The binder covered a broad surface of a bacterial oxidized purine nucleoside triphosphate hydrolase, where strands bearing aromatic and aliphatic side chains met loops with both charged and hydrophobic residues. All structures and binding effects described here were computed, and none was measured.

Target sequence: MSRAARDTCLCFTLDAAGGRVLLIKKKRGMGAGKWNGPGGKLEPGESAAAAAGRETREETGVTPVAPRYAGLLEFRFAEGSACWDNLCRVYRADAHEGSLGPENDECAPGWVSVAEIPYDAMWEDDRSWLPLLLDGRPFHRVYRFGAGDALLGELIRDPVTHDGLPAAD

Starting binder, a helical miniprotein of 72 residues: SEERERRRKRLQNFLKGMKYQQRYGGGPDLDEETLKALEVDFDNEEDLERFEKAYEKYKKQLEDFFDEDDDQ

This is the structural model for those sequences.
Amino acid sequence: MSRAARDTCLCFTLDAAGGRVLLIKKKRGMGAGKWNGPGGKLEPGESAAAAAGRETREETGVTPVAPRYAGLLEFRFAEGSACWDNLCRVYRADAHEGSLGPENDECAPGWVSVAEIPYDAMWEDDRSWLPLLLDGRPFHRVYRFGAGDALLGELIRDPVTHDGLPAAD
Amino acid sequence: SEERERRRKRLQNFLKGMKYQQRYGGGPDLDEETLKALEVDFDNEEDLERFEKAYEKYKKQLEDFFDEDDDQ
């Protein structure tokens, strides 16, 4: 019996000048040493926008103001895989409240110059779509994993406008 | 050998799948033993055996993890 896809979020908060983006560096678990946008699993009954705000505050101390739905990432696994599909809704905020909080055992938050985003220390696909987010362009990417979890490729379904994105919820 | 190369490629793909499942909180928390097994040297047979055991444990954890979410 097929299991439902899991819902996750990411949120990229830009500083007022638009020259830096709020990232976290993972310290523990899978992906330790990688930089990510703040994000995580949606809680039951939680909208993707609410999760984006909550995860950002929990991980960085910063509260994004009016985050807007920027794109959708789909990670699709073949039948027989132990892994389940993941639908990640990505948000962008151009304003924030609060100050950068201290690092903890899980991650260290930081403002990173947009020109110096460490793509080599991020997930491989981020370089394909994060620049679109930074340009204010919508994106929809589907990553299919075939037999044995072999990554088959990236399907680009970017809409012309943000209204063309599949519904966030 | 071809057999060793196929096993190595298969296990590399499994590791990649685990990593994508785990990104952004999409899977269960992993204990320290499992995390150490993910630092696998694919040319080291002991590492491969430890990783294979960790992966079987992970598959069971995923079933339990997703069953808990389905109750919501």
């Amino acid at each position: 019996m097929s299991r439902a896809a899991r819902d996750t979020c990411l949120c990229f908060t830009l500083d007022a000048a638009g020259g830096r983006v709020l990232l976290i560096k993972k310290k523990r678990g899978m992906g330790a040493g990688k930089w990510n946008g703040p994000g995580g699993k949606l809680e039951p009954g939680e909208s993707a926008a609410a999760a984006a705000g909550r995860e950002t505050r929990e991980e960085t101390g910063v509260t994004p103001v009016a985050p807007r739905y920027a794109g959708l990432l789909e990670f699709r696994f073949a039948e027989g895989s132990a892994c389940w599909d993941n639908l990640c809704r990505v948000y962008r905020a151009d304003a924030h409240e609060g100050s950068l909080g201290p690092e903890n055992d899980e991650c260290a938050p930081g403002w990173v110059s947009v020109a110096e985003i460490p793509y080599d220390a991020m997930w491989e696909d981020d370089r394909s779509w994060l620049p679109l987010l930074l340009d204010g362009r919508p994106f929809h990417r589907v990553y299919r994993f075939g037999a044995g979890d072999a990554l088959l490729g990236e399907l680009i379904r970017d809409p012309v406008t943000h209204d063309g994105l599949p519904a966030a919820d | 050998s071809e057999e060793r190369e196929r096993r190595r490629k298969r296990l590399q793909n499994f590791l990649k799948g685990m990593k994508y499942q785990q990104r952004y909180g999409g899977g269960p928390d992993l204990d320290e033993e499992t995390l150490k097994a993910l630092e696998v040297d694919f040319d080291n047979e002991e590492d491969l055996e430890r990783f294979e055991k960790a992966y079987e444990k992970y598959k069971k954890q995923l079933e339990d993890f997703f069953d808990e979410d389905d109750d919501q």

Each variant was built on the current lead, initially the starting design, and compared with it. Changes always refer to the binder.

The first variant, Lys16→Arg with Asp69→Tyr, came out far behind in the prediction. Lys16, in the first helix, had lain against the target's Phe145 and Leu151, while Asp69, in the third, formed salt bridges with its Arg6 and Lys41. Tyrosine cannot supply that charge, a possible cause, although the variant had no reliable binding pose to inspect.

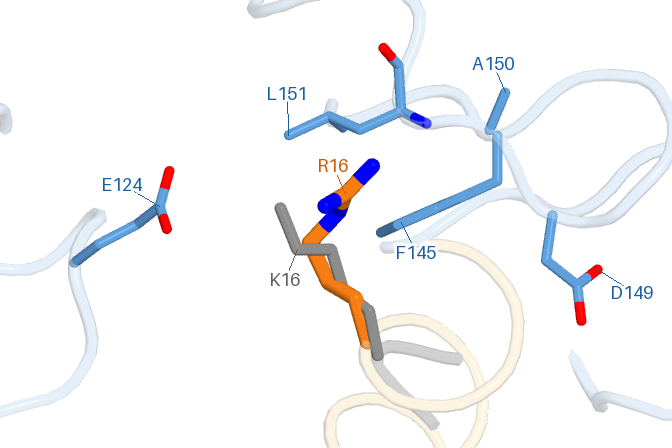
Lys16→Arg near the target's Glu124, Phe145 and Leu151, with the old side chain gray, the new one orange and target residues blue. These views use one predicted model apiece and draw its polar contacts as dashes; the text follows the consensus of the predictions, so the two can differ.

Arg10→Glu, Lys19→Ser and Gln21→Leu together ranked far lower, with no convincing placement on the target. Arg10 had only grazed it, but Lys19 had rested on its Met30 and Trp123, and Gln21 had hydrogen-bonded to its Trp84 backbone. Serine offers less reach, and leucine's side chain cannot hydrogen-bond.

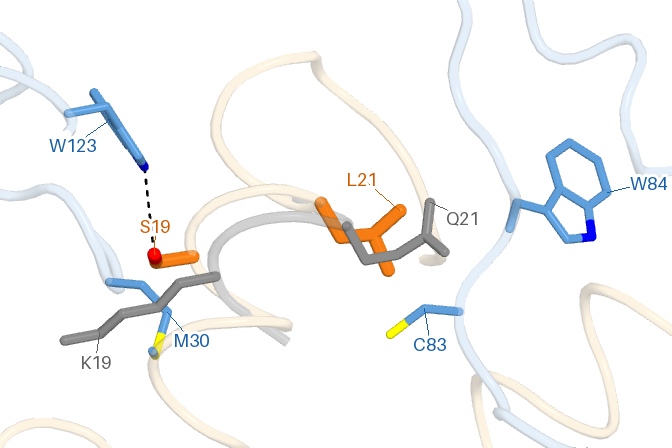
Lys19→Ser and Gln21→Leu with the target's Met30, Trp84 and Trp123.

Combining Lys19→Val with Leu62→Tyr underperformed in silico and left the pose uncertain. Branched valine is a poor helix former, and a ring may have crowded the spot where Leu62, in the third helix, met the target's Ala82.

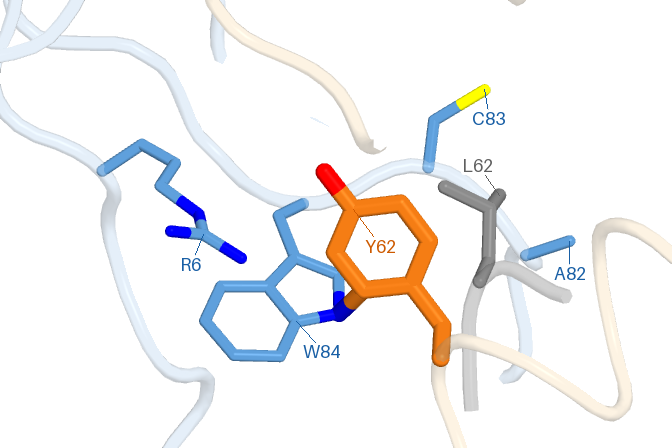
Leu62→Tyr beside the target's Ala82 and Trp84.

A variant carrying Gly17→Arg, Leu30→Phe and Leu38→Trp fell far behind in the prediction. Gly17 had sat just within reach of the target's Phe77, Cys83 and Asp149, and both leucines had touched its Met30. Three larger residues may have overfilled the interface, but no dependable model emerged.

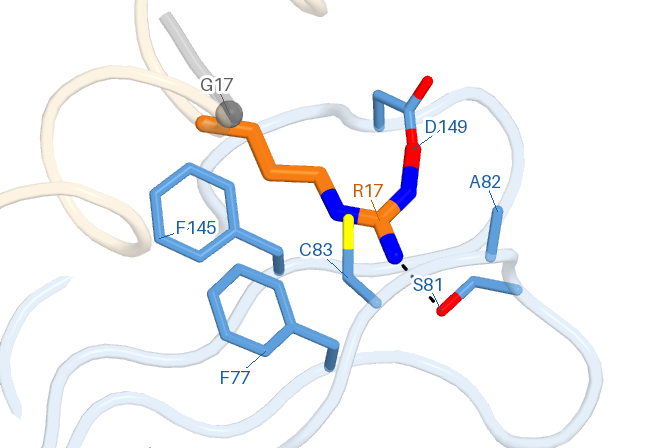
Gly17→Arg among the target's Phe77, Cys83 and Asp149.

Phe14→Val with Phe66→Tyr ranked lower. Phe14 had covered the target's Gly148, and Phe66 had leaned on its Arg6 and Trp84. With the pose unresolved, the loss of one ring could not be separated from the added hydroxyl on the other.

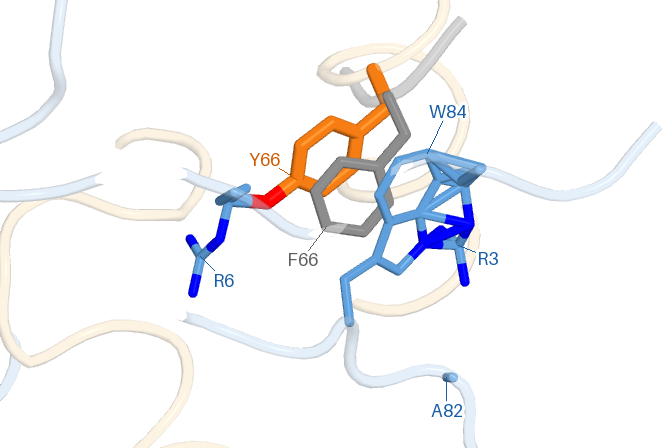
Phe66→Tyr near the target's Arg6 and Trp84.

The pair Tyr20→Met and Tyr24→Phe underperformed in silico, again without a settled pose. Tyr20 had nestled among the target's Phe75, Trp123 and Phe145, and Tyr24 against its Thr8, Leu10 and Cys88. Both replacements remained hydrophobic, suggesting that ring shape or a hydroxyl mattered too.

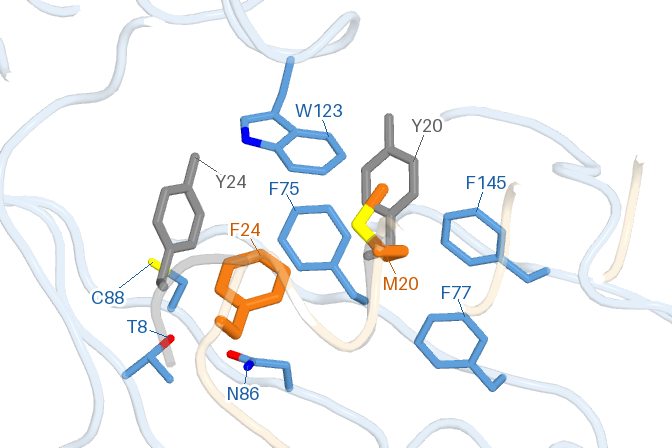
Tyr20→Met and Tyr24→Phe with the target's Thr8, Phe75, Trp123 and Phe145.

Gly17→Gln, Arg23→Trp and Phe66→Ile came out behind in the prediction and could not be placed reliably. Arg23 had formed salt bridges with the target's Asp125 and Asp126, which neutral tryptophan cannot do. Added bulk at position 17 or the missing ring at 66 may also have contributed.

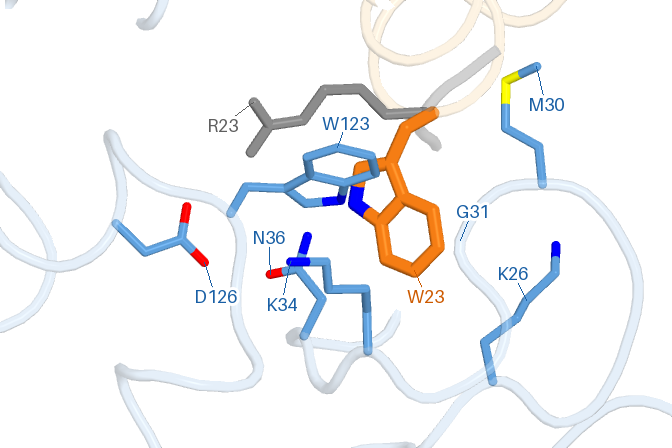
Arg23→Trp near the target's Trp123 and Asp126.

With Tyr24→Glu, Leu38→Met and Leu62→Phe, the binder ranked far lower and its pose was doubtful. The leucine replacements kept hydrophobic groups for the target's Met30 and Ala82, but glutamate brought a charge to Tyr24's largely nonpolar site, where shedding water would probably be costly.

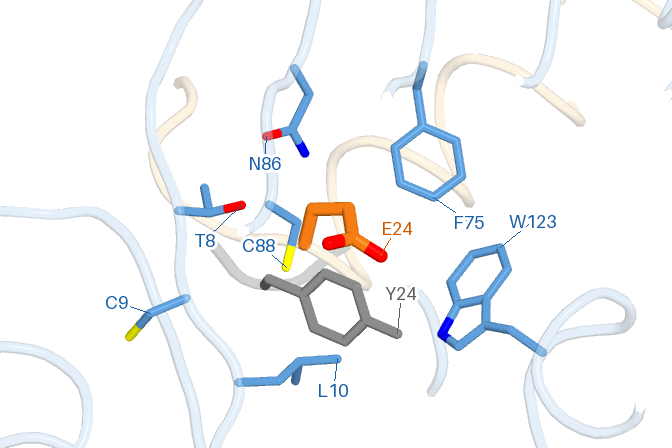
Tyr24→Glu, laid onto the earlier pose, with the target's Thr8, Leu10 and Cys88.

Gly17→Ser, Lys19→Glu and Gln22→Glu came out far ahead in the prediction and became the current lead. Where glycine had hardly made contact, Ser17 hydrogen-bonded to the target's Asp149. Both glutamates kept contact with its Met30, and Glu19's backbone hydrogen-bonded to its Trp123. The binder's Arg23 gained a hydrogen bond to the target's Asn36, while Lys16 left the target's Phe145. The shift toward negative charge plausibly suited the target's nearby Lys26 and Lys34, though no single change could be credited.

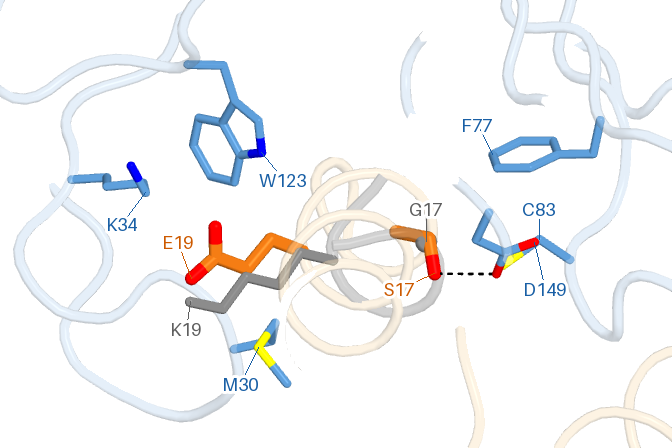
Lys19→Glu and Gly17→Ser with the target's Met30, Lys34, Trp123 and Asp149.

Arg23→Lys, Tyr24→Arg and Leu38→Phe underperformed badly in silico, yielding no trustworthy pose. Lysine kept the charge but lacked arginine's broad hydrogen-bonding group for the target's Asn36, Asp125 and Asp126. Position 24 again put a charge into a nonpolar site, and the effect of Phe38, facing the target's Met30, could not be separated.

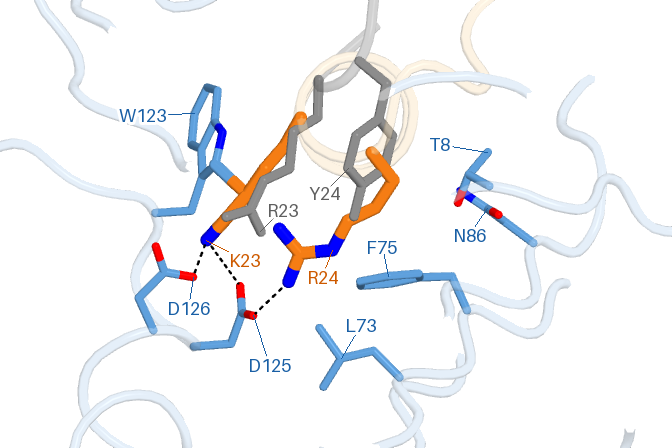
Tyr24→Arg and Arg23→Lys with the target's Thr8, Phe75, Asp125 and Asp126.

Ser17→Asp with Asp69→Glu ranked far lower, and its placement was uncertain. Aspartate replaced a hydrogen-bond donor to the target's Asp149 with a like charge, so repulsion was a plausible cause. Glu69 kept the charge that had paired with the target's Lys41, on a longer arm.

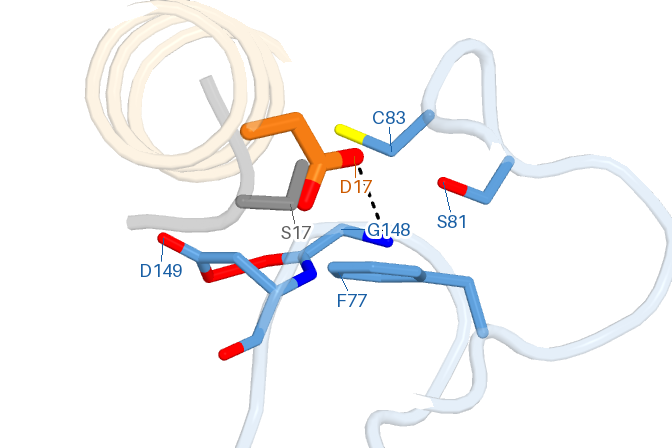
Ser17→Asp near the target's Phe77 and Asp149.

The prediction put Phe14→Glu, Glu19→Pro and Leu35→Ile far behind. Position 14 lost steady contact with the target's Gly148 and Asp149, as did position 35, in the second helix, with its Gly29. Pro19 still touched the target's Met30, but the bond to its Trp123 was gone. The binder shifted and Ser17 lost its hydrogen bond, perhaps because proline distorted the helix or Glu14 was repelled by the target's Asp149.

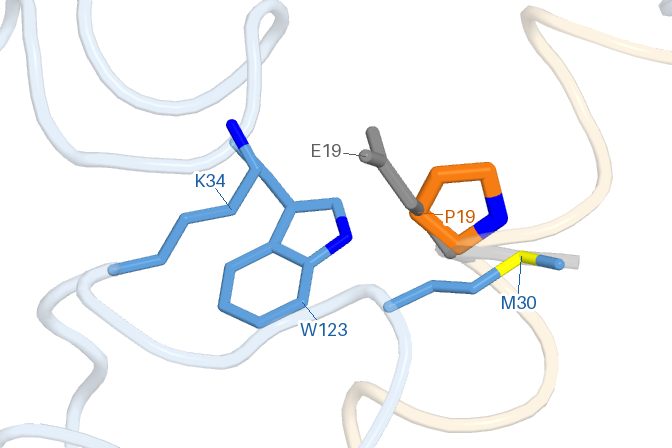
Glu19→Pro with the target's Met30, Lys34 and Trp123.

Tyr20→Phe, Lys59→Gly and Phe65→Tyr underperformed by a wide margin in silico, with no clear pose. In the current lead, Tyr20 hydrogen-bonded to the target's Asp125, which a phenyl ring cannot do. Glycine removed the side chain that met the target's Ala82 and may have loosened the third helix, while Phe65 had only brushed the target's Lys41.

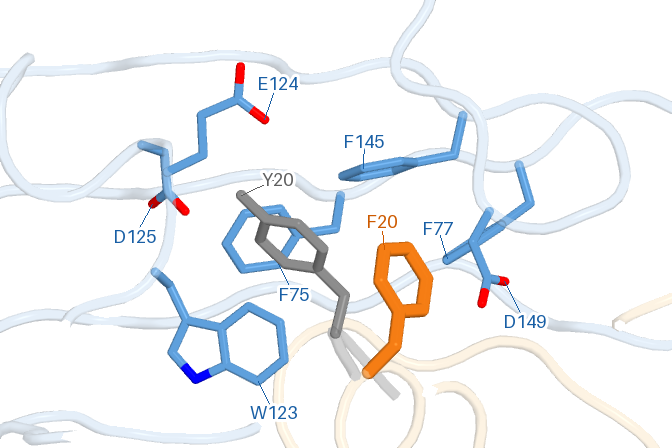
Tyr20→Phe among the target's Phe75, Trp123, Asp125 and Phe145.

Gly26→Leu with Leu38→Phe ranked higher and became the current lead. Gly26, in the loop after the first helix, had offered a backbone hydrogen bond to the target's Lys41. Leucine instead lay against its Arg6, Thr8, Lys41 and Asn86, probably filling vacant space. Phe38 maintained the contact with the target's Met30, so its earlier appearance in a lower-ranked variant had not ruled it out. The binder's Asp70 gained a salt bridge to the target's Arg6, while Gln21 lost its hydrogen bond.

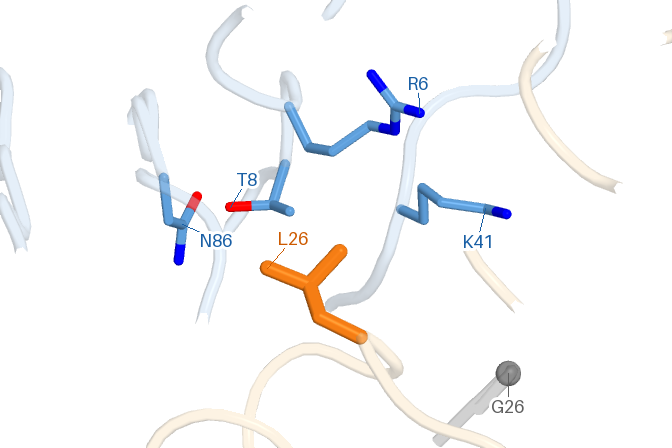
Gly26→Leu, with the old binder laid onto the new pose, beside the target's Arg6, Thr8, Lys41 and Asn86.

Lys16→Arg, Tyr58→Trp and Phe65→Gln outperformed the current lead in silico and replaced it. Arg16 kept the salt bridge that lysine by then made with the target's Glu124 and added contact with its Leu151. Trp58 and Gln65, in the third helix, touched the target only lightly. Gln21 regained its hydrogen bond, and both it and Leu26 settled against the target's Trp84, although the binder's Asp69 and Asp70 each lost a salt bridge. Arg16 had also been in the first variant, so its partner change or the different background probably explained that result.

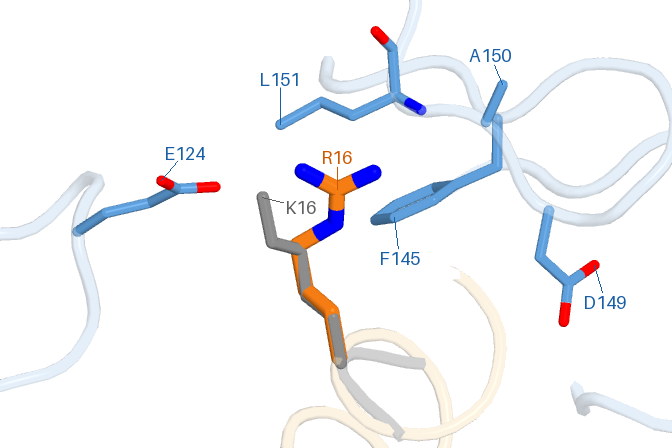
Lys16→Arg with the target's Glu124 and Leu151.

Ser17→Gly, Tyr20→Phe and Gln65→Phe ranked far lower. Phe20 stayed among the target's aromatic residues and Phe65 grazed its Lys41, but the hydrogen bonds from positions 17 and 20 to its Asp149 and Asp125 disappeared. Leu26 and Leu62 also left the target's Trp84. The return of salt bridges at Asp69 and Asp70 did not compensate, suggesting that the two hydroxyls mattered more.

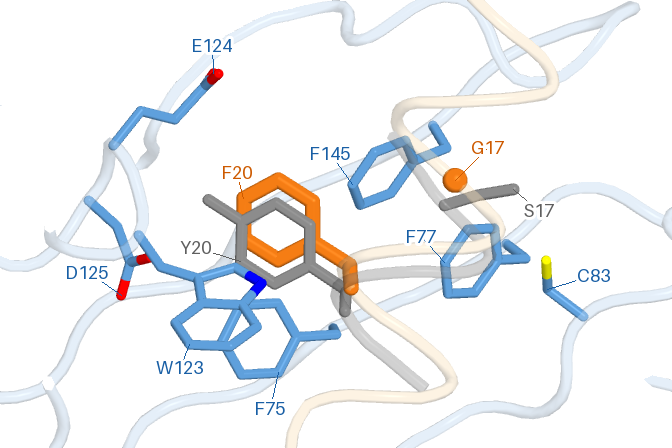
Tyr20→Phe and Ser17→Gly with the target's Phe75, Phe77, Trp123 and Asp125.

The best design overall carried Lys16→Arg, Gly17→Ser, Lys19→Glu, Gln22→Glu, Gly26→Leu, Leu38→Phe, Tyr58→Trp and Phe65→Gln. It came out far ahead of the start in the prediction, with a confidently modelled interface.

Its sequence: SEERERRRKRLQNFLRSMEYQERYGLGPDLDEETLKAFEVDFDNEEDLERFEKAYEKWKKQLEDQFDEDDDQ

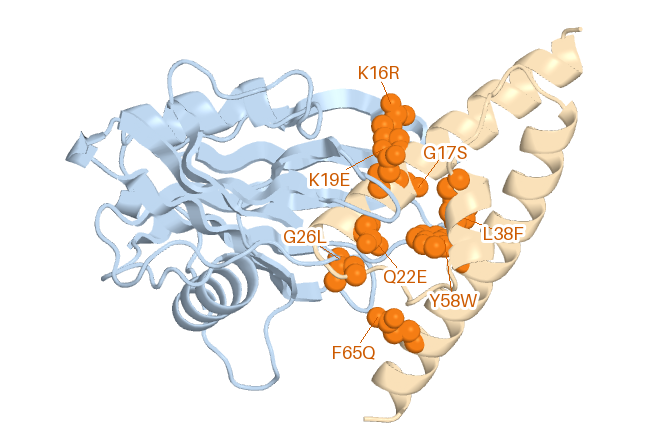
The final complex, with the target pale blue, the binder pale orange and side chains that differ from the start as orange spheres.

The predictions favored an interface carried by the first helix and the loop after it, though changes were always tested in groups. On the binder, that meant a small hydrogen-bond donor at 17 for the target's Asp149, tyrosine at 20 for its aromatic cluster and Asp125, and tyrosine at 24 against its Thr8, Leu10 and Cys88. Arginines at 16 and 23 matched the target's acidic stretch from Glu124 to Asp126, while glutamates at 19 and 22 paired with its Lys34 and Lys26 in the final model. Leucine at 26 and phenylalanine at 38 supplied hydrophobic contact, the latter with the target's Met30.

The predictions disfavored variants with a bulky or acidic residue at 17, a charge at 24, proline at 19, or the loss of Phe14, Arg23 or the Tyr20 hydroxyl. Extra salt bridges from the binder's tail did not appear to make up for losses at the center.